# A nanobody against the C2 domain of synaptotagmin-14

One glutamate stood out on this face of the mouse synaptotagmin-14 C2 domain: an acidic residue on a strand, in a site otherwise rich in lysines, arginines and hydrophobic side chains. Every structure and outcome here was computed with a predictive model, and none was measured in an experiment.

The target sequence: KYGTLDVTFDYDSERQKLLVTVTAVTDIPTYNRTGGNSWQVHLVLLPIKKQRAKTSIQRGPCPVFTETFKFNHVESEMIGNYAVRFRLYGVHRMKKEKIVGEKIFYLTKLNLQGKMSLPV

The starting nanobody: QVQLQESGGGLVQAGGSLRLSCAASGTSVSDRDSGWYRQAPGKEREFVATIFLLGSIMYADSVKGRFTISRDNAKNTVYLQMNSLKPEDTAVYYCAVDTAPGGNDYYWGQGTQVTVSS

The two are predicted to dock like this:
């Protein structure tokens, strides 16, 4: 466990659009703070990986982002084959980002949104 | 140069099993996403399964409970165990490995034919 990801989803099936809000990450263990206490969340719509987004970089043991991203062409009939991949990156000054956690959220579970563990 | 070599395809009767292997060279499977896609004649290539960098797994709805993806980092190989095969599973199966750690593009193999007869 690399922390708890606080996200919400808003799906418009008629417009085939999914809005994903990344609010914060909490409960980041001190051993996972390899990026000098700076963090970024990357999002990818699976399985094709063509639509992706990144939050701003935020500091703290509990970074707050409160950023909303849009994914297009999310067909309701194919909902069982879509997921959003979340990755928590530790960011340190001039160094490259390091992936410290990930979560695959299946869109069949949209009503279970909220805080998520970022497992290994 | 990167090579992905699929093997394990063939002809099998419905209800049977096959295990596909994808041996990678020139790239690593241990630090990136790998997966399987398939393409039946006259259809677009479709997602089958992915094993992600940190070990999470995703399956297409049509194969859940029947197929299992796994990865052997020591052998630099990705596997797809296919059980309870159906004629609808007939396709060319392609191995896909991310071109870079944290990447979103794939290297692709040449494919291996799987044919499921009734």
């Amino acid at each position: 466990k690399y922390g708890t990801l606080d996200v919400t989803f808003d799906y418009d099936s008629e417009r085939q659009k999914l809005l994903v809000t990344v609010t914060a990450v909490t409960d980041i263990p001190t051993y996972n703070r390899t990026g000098g206490n700076s963090w970024q969340v990357h999002l990818v719509l699976l399985p094709i990986k063509k639509q992706r987004a990144k939050t701003s970089i935020q500091r703290g043991p509990c970074p707050v982002f409160t950023e909303t991203f849009k994914f297009n062409h999310v067909e309701s009939e194919m909902i069982g084959n879509y997921a959003v991949r979340f990755r928590l990156y530790g960011v340190h000054r001039m160094k490259k980002e390091k992936i410290v956690g990930e979560k695959i959220f299946y869109l069949t579970k949209l009503n279970l949104q909220g805080k998520m563990s970022l497992p290994v | 140069q990167v090579q992905l070599q699929e093997s394990g395809g063939g002809l099998v009767q419905a209800g049977g099993s096959l295990r596909l292997s994808c041996a990678a060279s020139g790239t690593s499977v241990s630090d990136r996403d790998s997966g399987w896609y398939r393409q039946a004649p006259g259809k677009e290539r479709e997602f089958v399964a992915t094993i992600f960098l940190l070990g999470s797994i995703m399956y297409a709805d049509s194969v859940k409970g029947r197929f299992t993806i796994s990865r052997d980092n020591a052998k630099n190989t990705v596997y797809l165990q296919m059980n309870s095969l159906k004629p609808e599973d007939t396709a060319v199966y392609y191995c896909a490995v991310d071109t870079a750690p944290g990447g979103n593009d794939y290297y692709w193999g040449q494919g291996t034919q799987v044919t499921v007869s009734s």

Residues were numbered sequentially along each chain, without an antibody scheme. That glutamate was the target's Glu102. The binder's CDR2 lay against it and across a hydrophobic patch around the target's Leu46 and Ile104. The binder's Asp33, in CDR1, paired with the target's Lys49, Arg85 and Arg87, while CDR3 met Lys49 and Arg52.

Each mutant was made from the template, meaning the best design so far, and compared with it. All edits were in the binder.

## CDR2 and the hydrophobic surface

Phe52Ile/Leu54Ile/Tyr59Trp was predicted to weaken binding greatly. In the template, Phe52 rested on the target's Leu46, Arg85 and Ile104, Leu54 lay along Gly101 and Glu102, and Tyr59 had no steady partner. The model could not place the mutant reliably, so there were no new contacts to read and no single edit to blame.

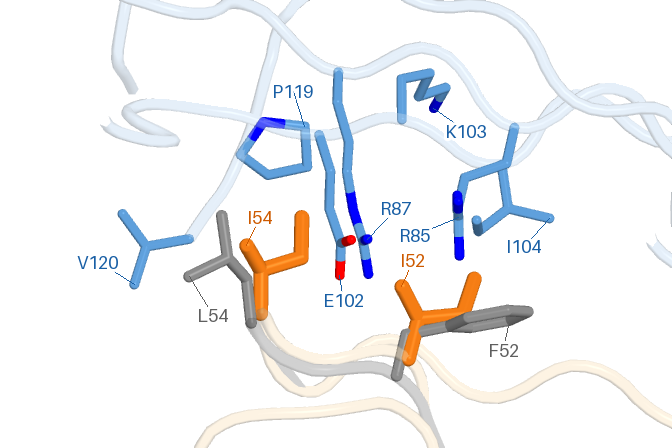
Phe52Ile and Leu54Ile, laid onto the template's pose near the target's Arg85, Glu102 and Ile104, with old side chains gray, new ones orange and target residues blue. In every panel, a dashed line is a polar contact in that particular model; the description keeps to bonds found in a majority of the models.

Leu53Ile left predicted binding about the same. The CDR2 leucine had leaned on the target's Arg87 and Ile99; isoleucine only grazed these and Glu102, while the binder's Leu54 picked up contact with Ile99. The loss and gain may have cancelled, and the template stayed.

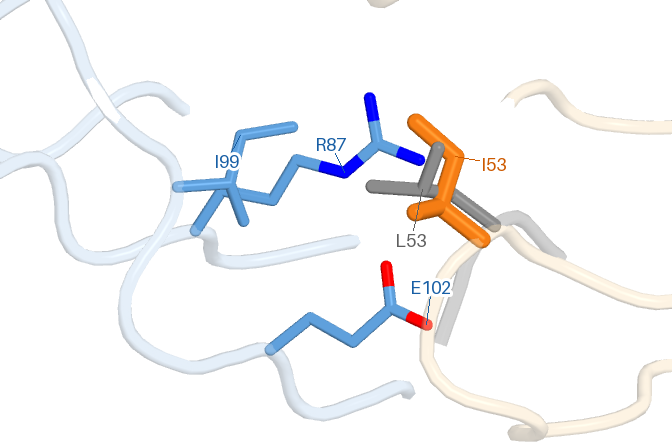
Leu53Ile beside the target's Arg87, Ile99 and Glu102.

Ile57Thr/Met58Phe/Asn104Pro was more likely to bind, by the model, and became the template. In CDR2, Phe58 kept methionine's contacts with the target's Leu46, Tyr82, Ala83 and Tyr106 and added Pro47 and Ile104, while position 57 lost its backbone hydrogen bond to Tyr106. In CDR3, Pro104 touched the target's Lys49 and Arg52 more lightly than asparagine had, but the binder's Gly102 gained a backbone hydrogen bond to Arg52. A broad ring plausibly suited the hydrophobic patch, though the credit belonged to the edits jointly.

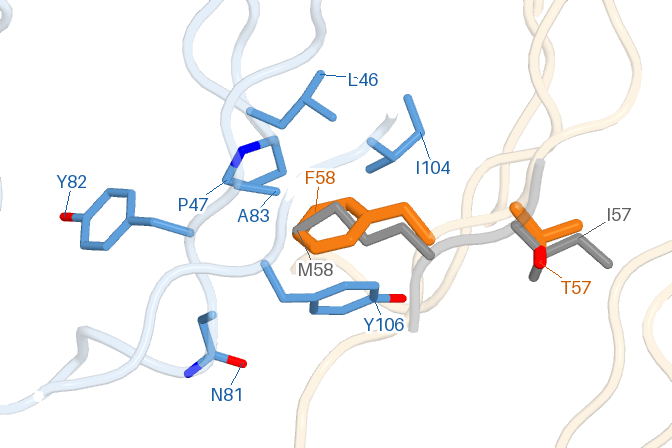
Met58Phe and Ile57Thr among the target's Leu46, Pro47, Tyr82, Ile104 and Tyr106.

For Ser56Asn/Phe58Val/Pro104Trp, predicted binding was far weaker, and no trustworthy complex emerged. Ser56 had sat against the target's Ile104, and Pro104 had skimmed Lys49 and Arg52. Valine was probably too short to cover the patch as Phe58 did, but either of the larger replacements could also have interfered.

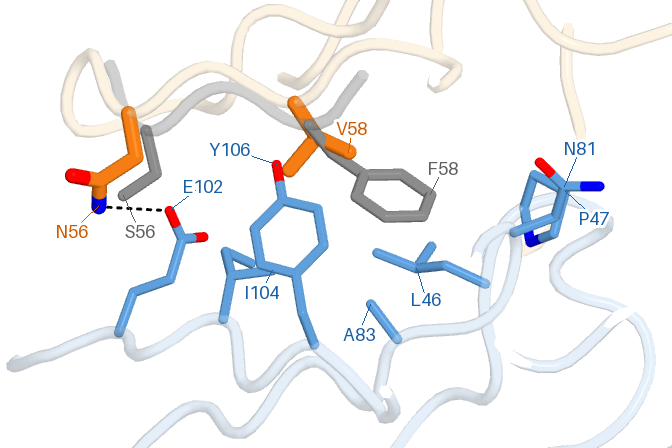
Phe58Val and Ser56Asn near the target's Leu46, Glu102, Ile104 and Tyr106.

Phe58Tyr/Tyr106Gly was expected to hurt badly as well, and again the binding position was uncertain. The binder's Tyr106, in CDR3, had only brushed the target's Lys49. A hydroxyl at position 58 might have been hard to bury, or glycine might have loosened CDR3; this mutant could not separate the two.

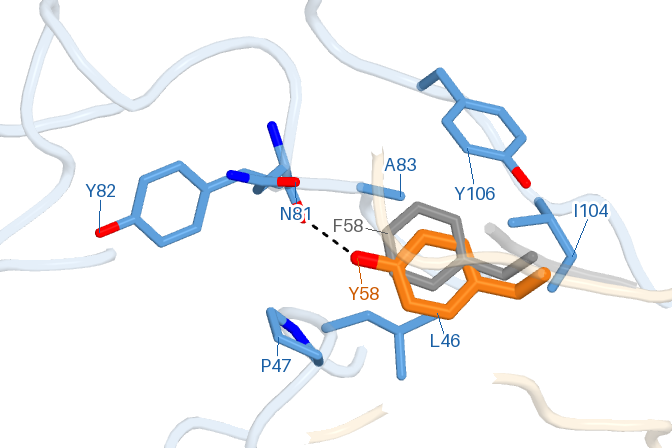
Phe58Tyr with the target's Leu46, Pro47, Tyr82, Ala83 and Tyr106.

Leu53Ile, made on the template that now carried Phe58, was predicted to strengthen binding and was kept. Leucine here had rested on the target's Ile99, and isoleucine once more made only glancing contact with Arg87, Ile99 and Glu102. The contacts did not explain the gain, and the same edit had made no difference in the earlier background.

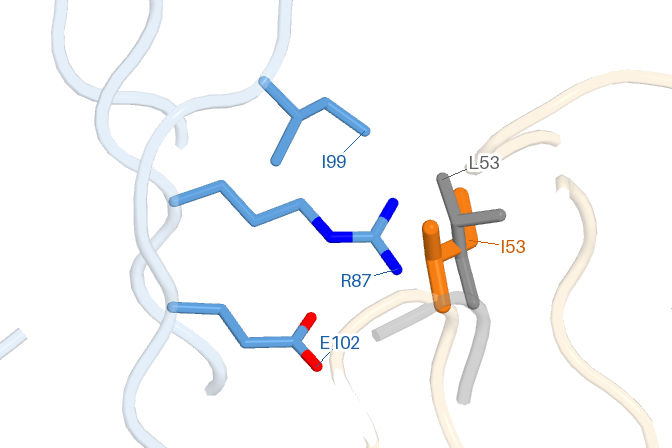
Leu53Ile next to the target's Arg87, Ile99 and Glu102.

## The Glu102 strand and the basic residues facing CDR3

Phe52Gly/Tyr106Asp was predicted to be helpful and was carried forward. Glycine gave up the ring's contacts with the target's Leu46, Arg85 and Ile104, yet the binder's Ile53 and Ser56 gained backbone hydrogen bonds to Glu102, and Ile53 settled onto Ile99. Removing the side chain may have let CDR2 approach the strand more closely. Meanwhile the new Asp106 formed a salt bridge with the target's Lys49, which lost its links to the binder's Asp33 and Gly103. Either edit could have supplied the benefit.

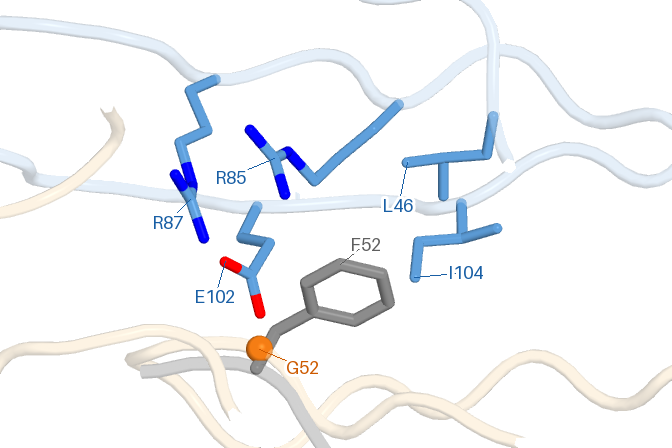
Phe52Gly near the target's Leu46, Arg85, Arg87, Glu102 and Ile104.

Pro101Asp/Gly103Arg, in CDR3, was far less likely to bind, by the model. Pro101 had made no steady contact, and aspartate only approached the target's Arg52, Arg87 and Tyr89. Gly103 had skimmed Lys49 and Arg52, whereas arginine put a positive charge near the target's Lys54. The binder's Pro104 left Arg52 and Asp106 lost Lys49, although Asp33 regained that lysine. The loop appeared to have been displaced.

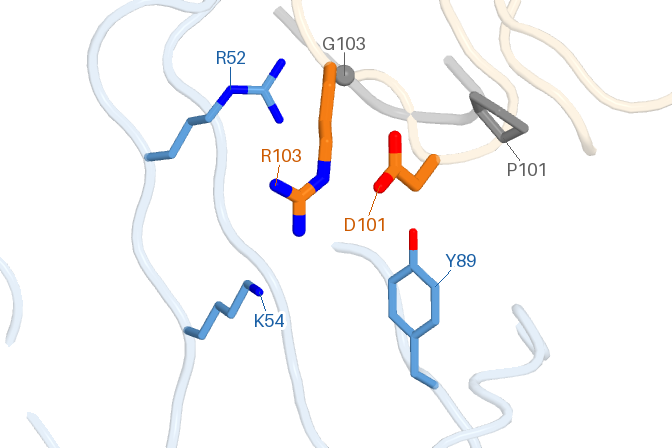
Pro101Asp and Gly103Arg with the target's Arg52, Lys54 and Tyr89.

Leu54Met/Tyr59Phe, in CDR2, was predicted to be harmless but no better, so the template stayed. Methionine kept leucine's contacts with the target's Ile99, Gly101 and Glu102, including the backbone hydrogen bond, and also reached Tyr2 and Val100. Position 59 bonded to the target's Tyr106 through the backbone with either ring, which suggested that its hydroxyl was dispensable.

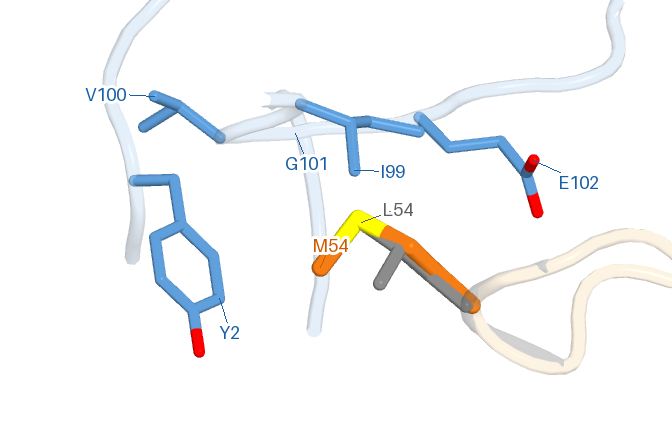
Leu54Met along the target's Tyr2, Ile99, Val100, Gly101 and Glu102.

Gly102Ser/Gly103Leu was predicted to weaken binding. Ser102 kept glycine's backbone hydrogen bond to the target's Arg52, and Leu103 formed one too, so the contacts gave no clear reason. Glycine can adopt backbone angles that strain other residues, and this CDR3 turn may have relied on that freedom.

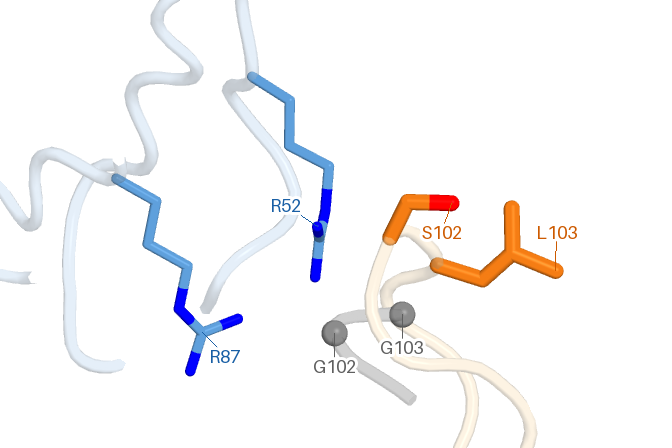
Gly102Ser and Gly103Leu near the target's Arg52 and Arg87.

With Asp98Ala/Pro101Asp/Gly103Arg, predicted binding fell sharply. Asp101 this time made a salt bridge with the target's Arg87 and a hydrogen bond with Tyr89. However, alanine removed Asp98's salt bridge with Lys49, and Arg103 sat near the like-charged Arg52. The binder's Gly102 and Pro104 both let go of Arg52, and Ile53 lost its bond to Glu102. An attractive new ion pair evidently did not offset the rest.

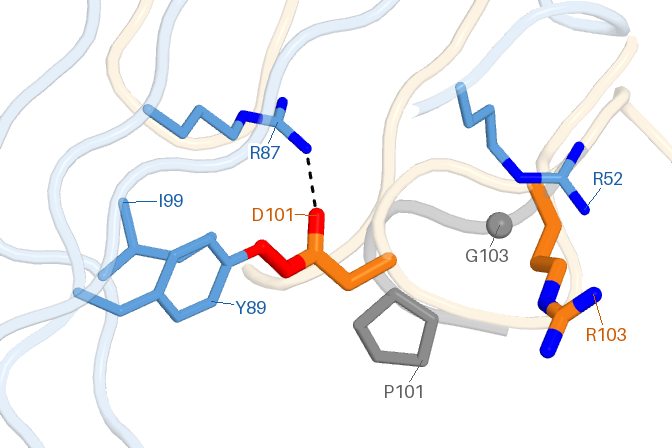
Pro101Asp and Gly103Arg among the target's Arg52, Arg87, Tyr89 and Ile99.

Pro104Ile was expected to hurt. Both side chains lay against the target's Arg52, and the binder's Gly103 even gained a backbone hydrogen bond to it. With no lost contact to account for the result, one possibility was that proline's ring had helped hold CDR3 in shape.

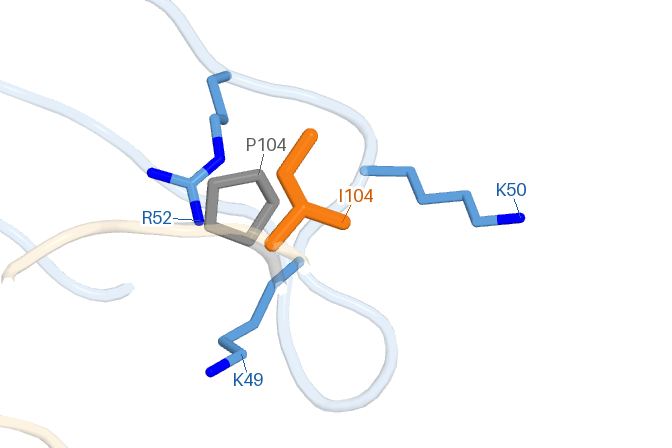
Pro104Ile beside the target's Lys49, Lys50 and Arg52.

Gly103Arg on its own was predicted to be harmful. Arginine made only faint contact with the target's Arg52, and over in CDR2, Ile53 lost its backbone hydrogen bond to Glu102. A positive charge was a poor match for this basic surface, but leucine here had also accompanied weaker predicted binding, so bulk or lost flexibility may have mattered too.

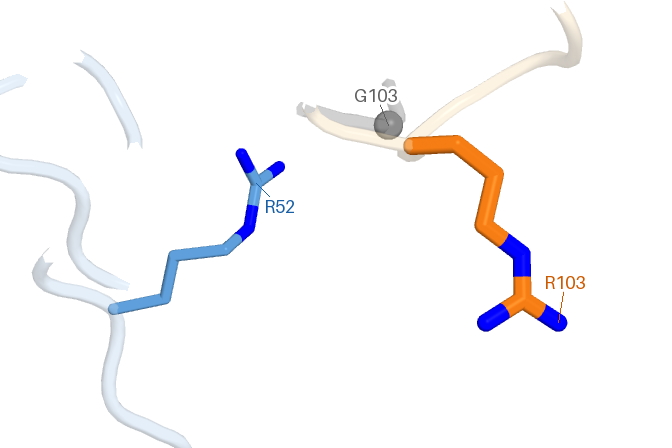
Gly103Arg beside the target's Arg52.

## The CDR2 face and the binder's aspartates

Ser56Phe was predicted to weaken binding severely. Serine had hydrogen-bonded to the target's Glu102 through both backbone and side chain, and had touched Ile104. Phenylalanine merely lay against Glu102, and the binder's Ile53 and Leu54 lost their backbone bonds to it as well. The bulky ring probably pushed this whole stretch away from the strand.

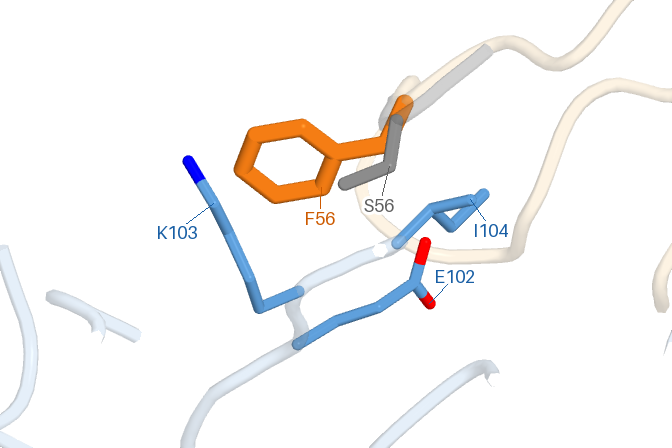
Ser56Phe against the target's Glu102, Lys103 and Ile104.

Thr50Leu/Phe58Asn was much less likely to bind, by the model, which found no dependable placement for it. Thr50, in CDR2, had only grazed the target's Leu46, while Phe58 had covered the patch. Small, polar asparagine seemed a poor substitute for that ring. Still, every replacement of Phe58 had come with other edits, so its role remained an inference.

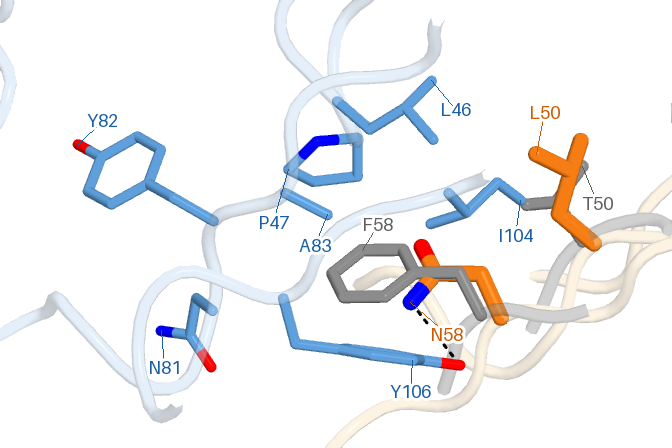
Phe58Asn and Thr50Leu near the target's Leu46, Pro47, Tyr82, Ile104 and Tyr106.

Asp98Ala alone gave weaker predicted binding. The CDR3 salt bridge with the target's Lys49 shrank to a slight touch, and the binder's Ile53 again lost its bond to Glu102. This isolated edit suggested that the lysine rewarded an acid at position 98, even with the binder's Asp106 also present.

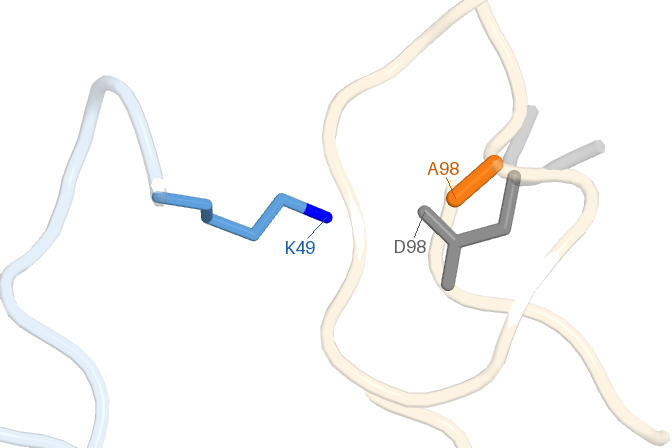
Asp98Ala beside the target's Lys49.

Asp33Glu/Leu54Thr was expected to hurt greatly, and the model could not settle on a complex. Asp33 had paired with the target's Arg85 and Arg87 despite lying near the like-charged Glu102, and Leu54 had covered Ile99, Gly101 and Glu102. Glutamate kept the charge but may have been too long. Threonine, like isoleucine earlier, branched close to the backbone and may have fitted the strand poorly, though neither was tested alone.

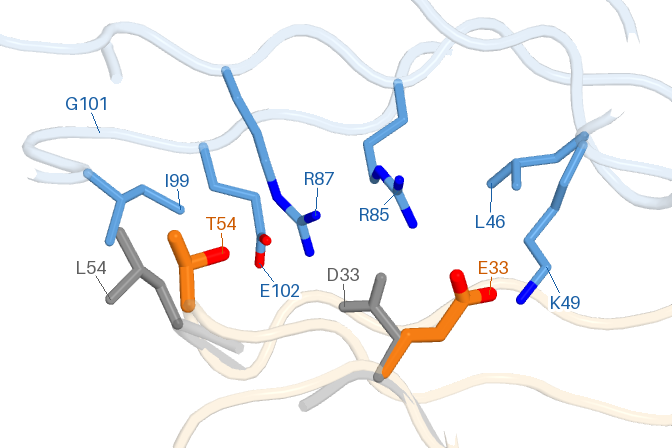
Asp33Glu and Leu54Thr, laid onto the template's pose near the target's Arg85, Arg87, Ile99 and Glu102.

## The whole interface

The best design carried Phe52Gly/Leu53Ile/Ile57Thr/Met58Phe/Asn104Pro/Tyr106Asp. Its predicted binding was far stronger than the starting nanobody's, and the model was confident of its interface.

Its sequence: QVQLQESGGGLVQAGGSLRLSCAASGTSVSDRDSGWYRQAPGKEREFVATIGILGSTFYADSVKGRFTISRDNAKNTVYLQMNSLKPEDTAVYYCAVDTAPGGPDDYWGQGTQVTVSS

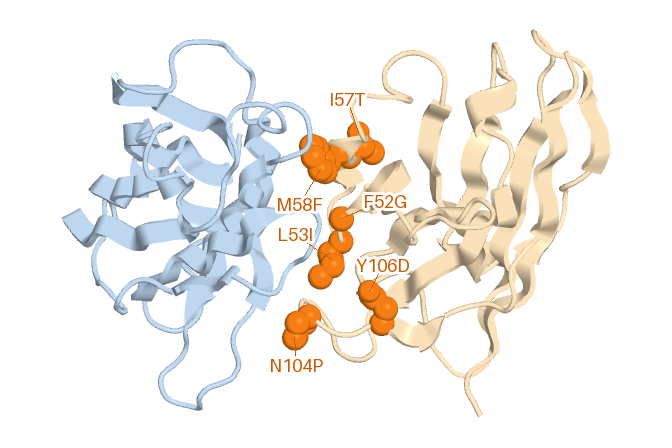
The final complex, with the target pale blue, the binder pale orange and side chains that differ from the start as orange spheres.

The predictions favored a CDR2 lying close along the target's Glu102, with backbone hydrogen bonds from binder positions 53, 54 and 56. That arrangement went with glycine at 52, isoleucine at 53, leucine or methionine at 54, and a small serine at 56. Next door, they favored phenylalanine at binder position 58, spread over the target's Leu46, Pro47, Tyr82, Ala83, Ile104 and Tyr106.

For the basic residues, they favored aspartates: the binder's Asp33 facing the target's Arg85 and Arg87, Asp98 and Asp106 facing Lys49, and the untested Asp105 facing Lys50. Beside the target's Arg52, they preferred the binder's compact turn of Gly102, Gly103 and Pro104.

Single edits gave the clearest things to avoid in the binder: a bulky ring at 56, arginine at 103, isoleucine in place of Pro104, and loss of the acid at 98. Combined edits cast less certain doubt on smaller or more polar residues at 58, isoleucine or threonine at 54, and glutamate at 33. Overall, the predictions favored close backbone fit and matched charge over added bulk.